# Shaping a minibinder for mRNA-decapping enzyme subunit 1

Let's begin with a phenylalanine, whose aromatic ring sits toward one end of a helix in our target, mRNA-decapping enzyme subunit 1 from Schizosaccharomyces pombe.

Here is the target: MEDENILRNAVNLQVLKFHYPEIESIIDIASHVAVYQFDVGSQKWLKTSIEGTFFLVKDQRARVGYVILNRNSPENLYLFINHPSNVHLVDRYLIHRTENQHVVGLWMFDPNDMSRIFNIVKESLLR

And here is the starting minibinder: MEEVKLELPFKDLEILTSEEVGDMTVGVAYDKVYDIVFAFAVNGDVIFVQLIPSKEYYNWDVEESRIEGDKIVLIVRR

A model of the two together, with the target as the first chain:
């Protein structure tokens, strides 16, 4: 079991590096996440086409970010989280305010992943 | 649920990247017969494989991977 998880993590990292060579390590994984964007004009959460496995990652410059490997199309999502104040838990969303002021809602199918990932993001950015 | 067996003879593989990590070899390979790119991690006779999405295989998961003689055998499912 642990040997299988080590190999699985190694394969996951190779897939991520194929897409994003600067990624150095995986901090945590959420098995299924749907991505929403908050539309200021309509004041509604709009579902994007991005949905899949979520990887919390660190790159070679020690930047914290996340990748979602999209199950719906080849278009993946890779965003950086620059400060702990940029993430919040509101209702069922892990909310990420990006540097260009878009508001991303991460809807994690397993609600235990939501709180766990939130805490790990905060911890990773304080170092 | 749809399940398919893929047989990938070593002679048809091109290793795109390869590195040693502890007692594992990890990397990315291309199989020209199926026209697929996949990531692998191998330790002795144990191999783990994940497909890198393409038009035909972008939503398939690898359920099982093993080495049989001169080939890799994958069971993929969607």
């Amino acid at each position: 079991m642990e040997d299988e998880n080590i190999l699985r993590n190694a394969v996951n990292l190779q897939v991520l590096k194929f897409h994003y060579p600067e990624i150095e390590s995986i901090i945590d994984i959420a098995s299924h996440v749907a991505v929403y964007q908050f539309d200021v004009g309509s004041q509604k959460w709009l579902k994007t086409s991005i949905e899949g496995t979520f990887f919390l990652v660190k790159d070679q410059r020690a930047r914290v970010g996340y990748v979602i490997l999209n199950r719906n199309s080849p278009e993946n999502l890779y965003l950086f989280i620059n400060h702990p104040s940029n993430v919040h838990l509101v209702d069922r969303y892990l909310i990420h305010r990006t540097e260009n002021q878009h508001v991303v809602g991460l809807w994690m199918f397993d609600p235990n992943d939501m709180s766990r990932i939130f805490n790990i993001v905060k911890e990773s950015l304080l170092r | 649920m749809e399940e398919v067996k893929l047989e990938l003879p070593f002679k048809d593989l091109e290793i795109l990247t390869s590195e040693e990590v502890g007692d594992m070899t990890v990397g990315v390979a291309y199989d020209k017969v199926y026209d697929i790119v996949f990531a692998f991690a191998v330790n002795g006779d144990v191999i783990f494989v994940q497909l890198i999405p393409s038009k035909e295989y972008y939503n398939w998961d690898v359920e099982e991977s093993r080495i049989e003689g001169d080939k890799i055998v994958l069971i993929v499912r969607r």

That phenylalanine is target F18. The binder lays its strands across the helix, covering target L7, V11, Q14, V15 and F18, and also reaches a target loop at R71. Every structure and outcome we discuss is computed, and none is measured. At each step we compare a variant with the working design, the best so far.

## 1. V46I

Binder V46, on strand 5, rests against target L7, and isoleucine adds one carbon. The substitution is predicted to be neutral, so valine stays. I46 makes no steady contact. Elsewhere, binder T17 and E19 gain hydrogen bonds to target Q14 while binder M24 and A39 lose some packing, changes that may cancel.

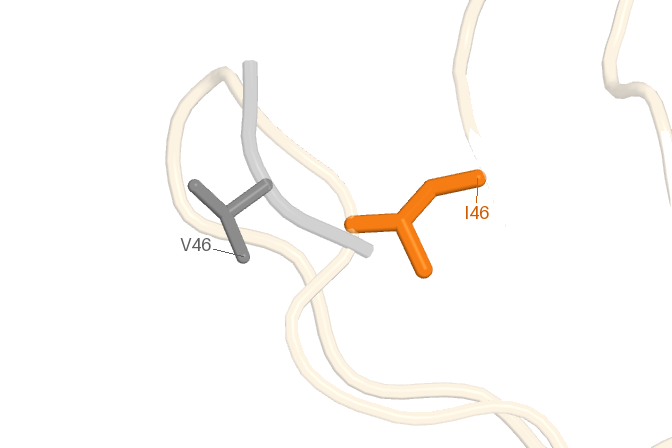
V46I, with the old binder laid onto the new pose, the old side chain gray and the new orange; target residues, blue in close-ups, are too distant to appear here. Here and below, any dashes link polar atoms that lie close in one sampled model; the text follows the consensus of the predictions, so the two can differ.

## 2. A39I

On strand 4, the methyl group of binder A39 meets target Q14. What happens with a branched isoleucine? Predicted binding is sharply reduced, and we keep alanine. The model cannot place this binder reliably. A plausible explanation is that sheet and helix lie too close here for the extra bulk.

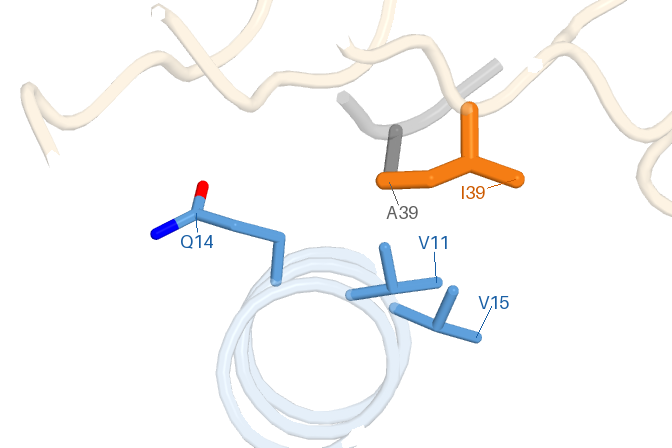
Binder A39I with target V11, Q14 and V15.

## 3. V26L and Y58L

Binder V26, on strand 3, touches target Q14, while binder loop residue Y58 lies against target R71, N72 and S73. Both become leucine. The modelled interaction gets much weaker, and neither is kept. No trustworthy pose emerges. Crowding at the helix or loss of the ring at the loop could be responsible, but we cannot separate them.

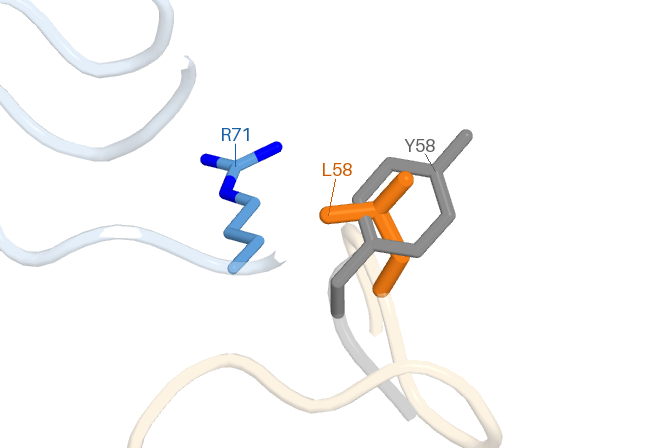
Binder Y58L with target R71, the old binder laid onto the new pose.

## 4. V37I and I52W

Now we enlarge two binder residues that touch target F18: V37 on strand 4 becomes isoleucine, and I52 on strand 5 becomes tryptophan. The pair is predicted to be strongly deleterious and is dropped. The complex is too uncertain to read contacts from, though the added volume may overfill the space around F18.

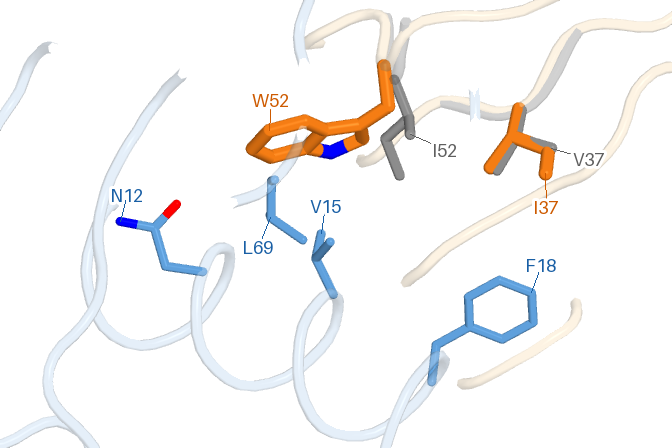
Binder I52W and V37I with target N12, V15, F18 and L69, the old binder laid onto the new pose.

## 5. V26I

Binder V26, against target Q14, now changes alone, to isoleucine. This is predicted to impair binding, so valine remains. I26 only grazes target A10 and Q14, although contacts appear elsewhere, including a hydrogen bond from binder T17 to Q14. Perhaps the longer side chain fits less well and shifts the sheet.

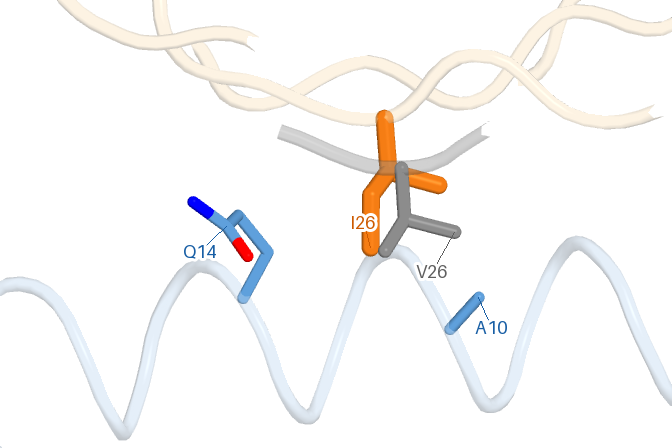
Binder V26I with target A10 and Q14.

## 6. F48Y

Binder F48, on strand 5, lies across target E4, L7 and R8. Tyrosine adds a hydroxyl to its ring. Predicted binding is essentially unchanged, and F48 stays. Y48 contacts target L7, R8 and V11 and hydrogen-bonds to R8. That bond may merely repay the cost of taking polar groups away from water.

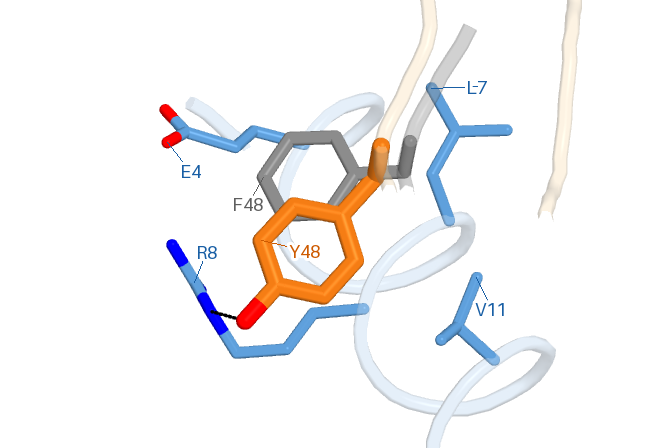
Binder F48Y with target E4, L7, R8 and V11.

## 7. N43K, V46E and Y58F

On strand 4, binder N43, which just brushes target L7, becomes lysine. Binder V46, also at L7, becomes glutamate, and binder Y58, against target R71 to S73, loses its hydroxyl. Predicted binding is improved, and all three enter the working design.

K43 forms a salt bridge with target D3, E46 scarcely reaches L7, and F58 extends its packing to target P74. The charge pair and the ring against proline are both plausible contributors, though neither is isolated here.

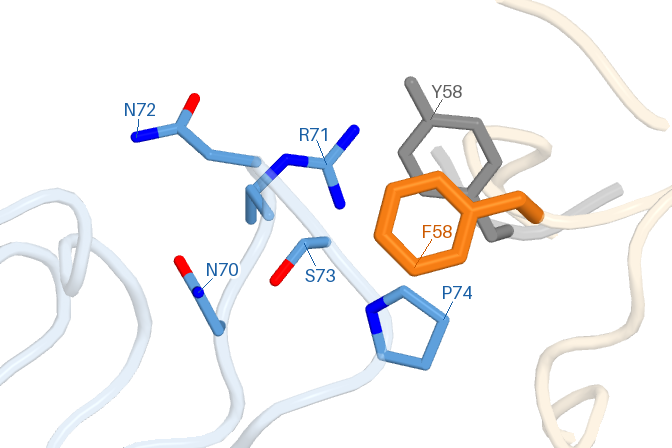
Binder Y58F with target N70, R71, N72, S73 and P74.

## 8. I52M

In the working design, binder I52 sits against target V15 and F18. Methionine is similar in size and also hydrophobic, but unbranched and more flexible. The modelled interaction becomes far weaker, so we retain isoleucine. With no dependable pose, we can only infer that this position needs a particular shape as well as a nonpolar surface.

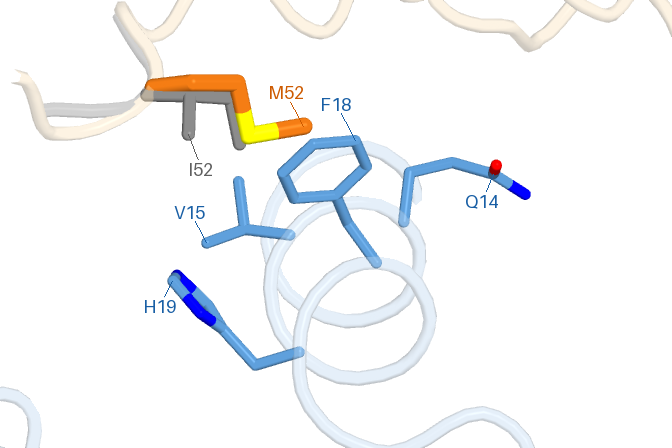
Binder I52M with target Q14, V15, F18 and H19.

## 9. F48V

Binder F48 now touches target L7, R8 and V11, and we exchange its ring for a small valine. The substitution is predicted to be beneficial and is carried forward. V48 reaches the same residues, and binder N59 gains packing against target R71. Valine suits a strand, and its smaller size may let the whole binder settle more comfortably.

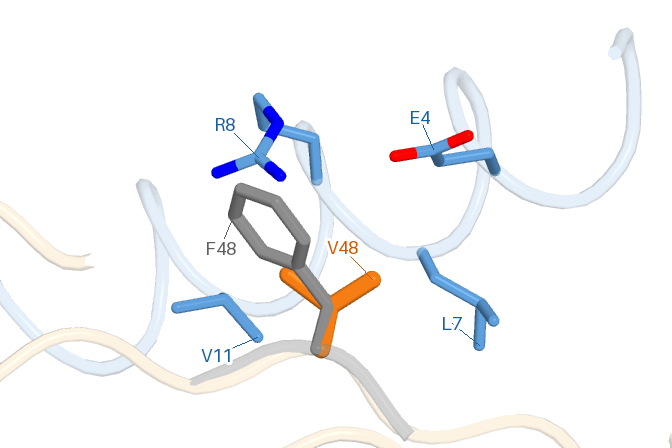
Binder F48V with target E4, L7, R8 and V11.

## 10. I52S and D61E

Binder I52, against target V15 and F18, becomes a small, polar serine. On strand 6, binder D61, salt-bridged to target R71, lengthens to glutamate. Predicted binding falls steeply, and we discard both. The binder's placement is unresolved. Losing hydrophobic cover for F18 would fit step 8, but the longer acid could also contribute.

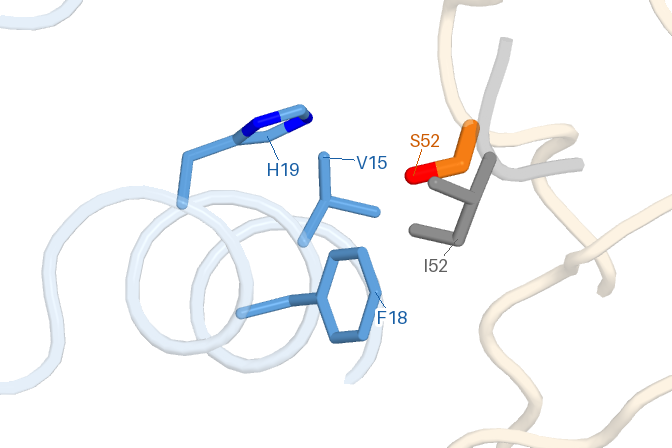
Binder I52S with target V15, F18 and H19.

## 11. V26T

We return to binder V26, beside target Q14, with threonine, a polar residue of nearly the same shape. The predicted effect is neutral, and valine stays. T26 still contacts Q14, although binder M24, A39 and V48 each lose some packing. Taken with step 5, this suggests that size matters more here than polarity.

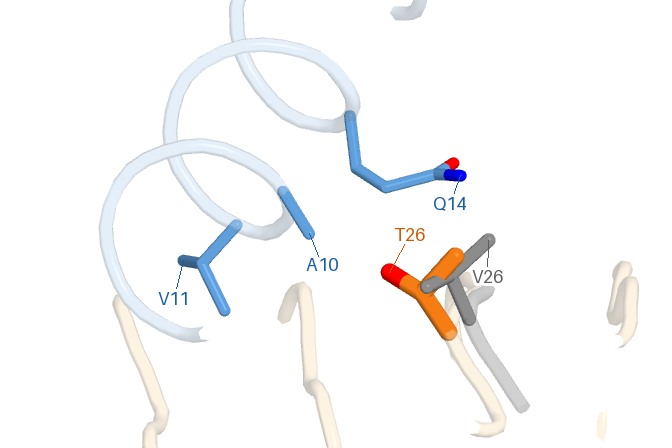
Binder V26T with target A10, V11 and Q14.

## 12. V48W

Binder V48, against target L7, R8 and V11, becomes tryptophan. This is predicted to impair binding severely, so we keep valine. W48 holds those neighbours and adds target E4, but binder A39, Q50 and N59 lose their packing against target Q14, V15 and R71, respectively. The large ring probably props the surfaces apart, making a local gain costly further away.

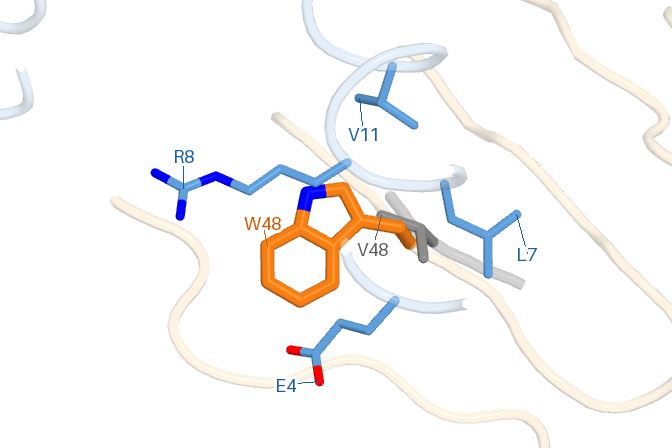
Binder V48W with target E4, L7, R8 and V11.

## 13. V37I and P53K

Binder V37, touching target F18, becomes isoleucine, while binder P53, on strand 5 and in faint contact with target H19, becomes lysine. The modelled interaction gets stronger, and both join the working design.

I37 and K53 each lie against F18. They may enclose its ring more fully, and removing proline may also relax the strand. Since V37I is tolerated here, I52W becomes the likelier cause of the loss in step 4.

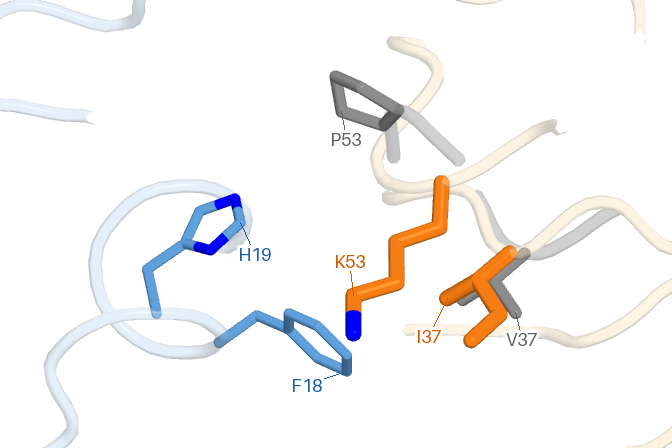
Binder V37I and P53K with target F18 and H19.

## 14. E46L

Binder E46 carries a negative charge close to that of target D3, and leucine removes it. Predicted binding stays about the same, so E46 remains. L46 only skims target D3 and L7. As in step 1, the position seems peripheral, and water or nearby binder K43 may soften the repulsion.

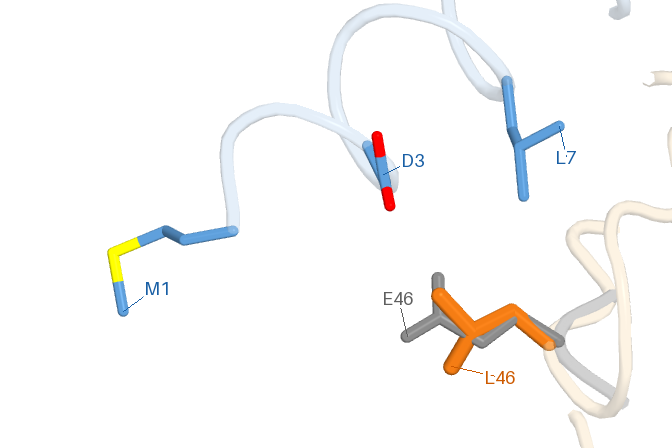
Binder E46L with target M1, D3 and L7.

## 15. F38M and K53D

Binder F38, on strand 4 and without a steady target contact, becomes methionine. Binder K53, against target F18, becomes aspartate. Together they are predicted to be neutral, and neither is adopted.

Neither new residue holds on to the target. At the loop, binder F58 loses some packing, and binder N59 trades a hydrogen bond with target R71 for one with the backbone of target N70. The lysine contact thus looks dispensable, hinting that step 13 owes more to I37 or to removing proline.

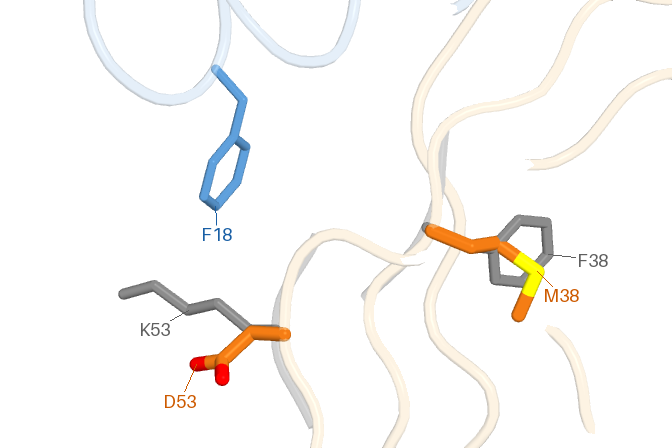
Binder K53D and F38M with target F18.

## 16. A41V and N59Y

Binder A41, on strand 4 against target L7, becomes valine. Binder loop residue N59, which meets target R71 through packing and backbone hydrogen bonds, becomes tyrosine. Predicted binding is reduced, and the working design stands.

V41 contacts target A10 and V11 instead. Y59 still touches R71, but the hydrogen bonds vanish, as does the salt bridge from binder D61. Either a displaced helix or the lost polar contacts could explain the result.

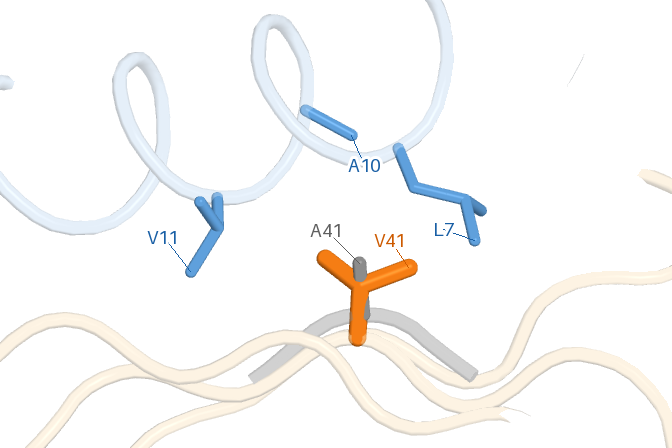
Binder A41V with target L7, A10 and V11.

## 17. K43N and F58Y

Binder K43, which touches target L7 and salt-bridges to target D3, returns to asparagine. Binder F58, against target R71 to P74, returns to tyrosine. The combination is predicted to be deleterious, so K43 and F58 stay.

N43 hydrogen-bonds to target E2, which now lies near the like charge of binder D23. Y58 hydrogen-bonds to the backbone of target S73 but leaves R71. These new bonds apparently fail to replace the lost salt bridge and loop contacts, though we cannot divide the effect between the substitutions.

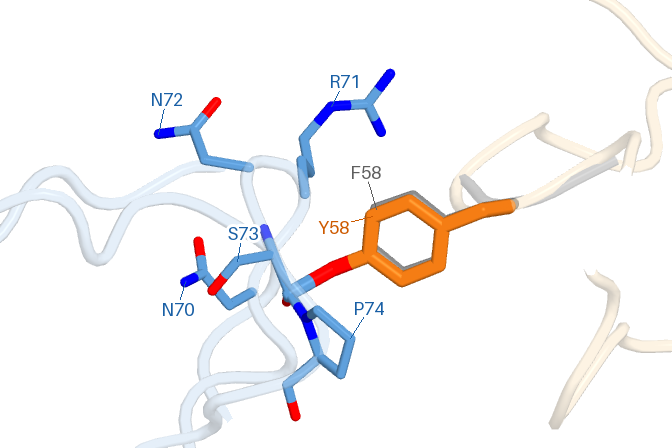
Binder F58Y with target N70, R71, N72, S73 and P74.

## What the predictions favor

The best design overall comes from step 13 and carries V37I, N43K, V46E, F48V, P53K and Y58F. Its predicted binding is far better than that of the start, and its interface is modelled with confidence.

Here is its sequence: MEEVKLELPFKDLEILTSEEVGDMTVGVAYDKVYDIIFAFAVKGDEIVVQLIKSKEYFNWDVEESRIEGDKIVLIVRR

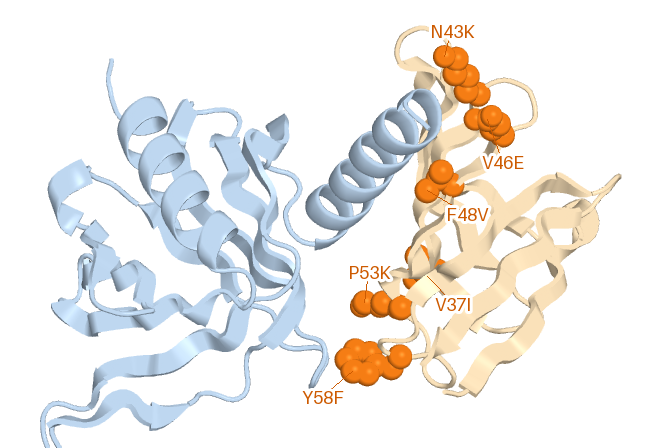
The final complex, with the target pale blue, the binder pale orange and side chains that differ from the start as orange spheres.

So what does this target want? Around its F18, the predictions favor branched hydrophobic residues, with isoleucine at binder position 37 and especially at 52. Along the rest of the helix, they favor a low-profile sheet beside binder M24: valine or threonine at 26, alanine at 39 and probably 41, and valine at 48 against target L7, R8 and V11.

Toward the edges, where our evidence comes from combined substitutions, the favored designs pair binder K43 with target D3 and binder D61 with target R71. They also set binder F58 against the target loop, with binder N59 supplying hydrogen bonds. Binder positions 46 and 53 appear more forgiving.

The predictions argue against extra bulk at binder positions 26 and 39, tryptophan at 48, and giving up isoleucine at 52, even for another hydrophobic residue of similar size.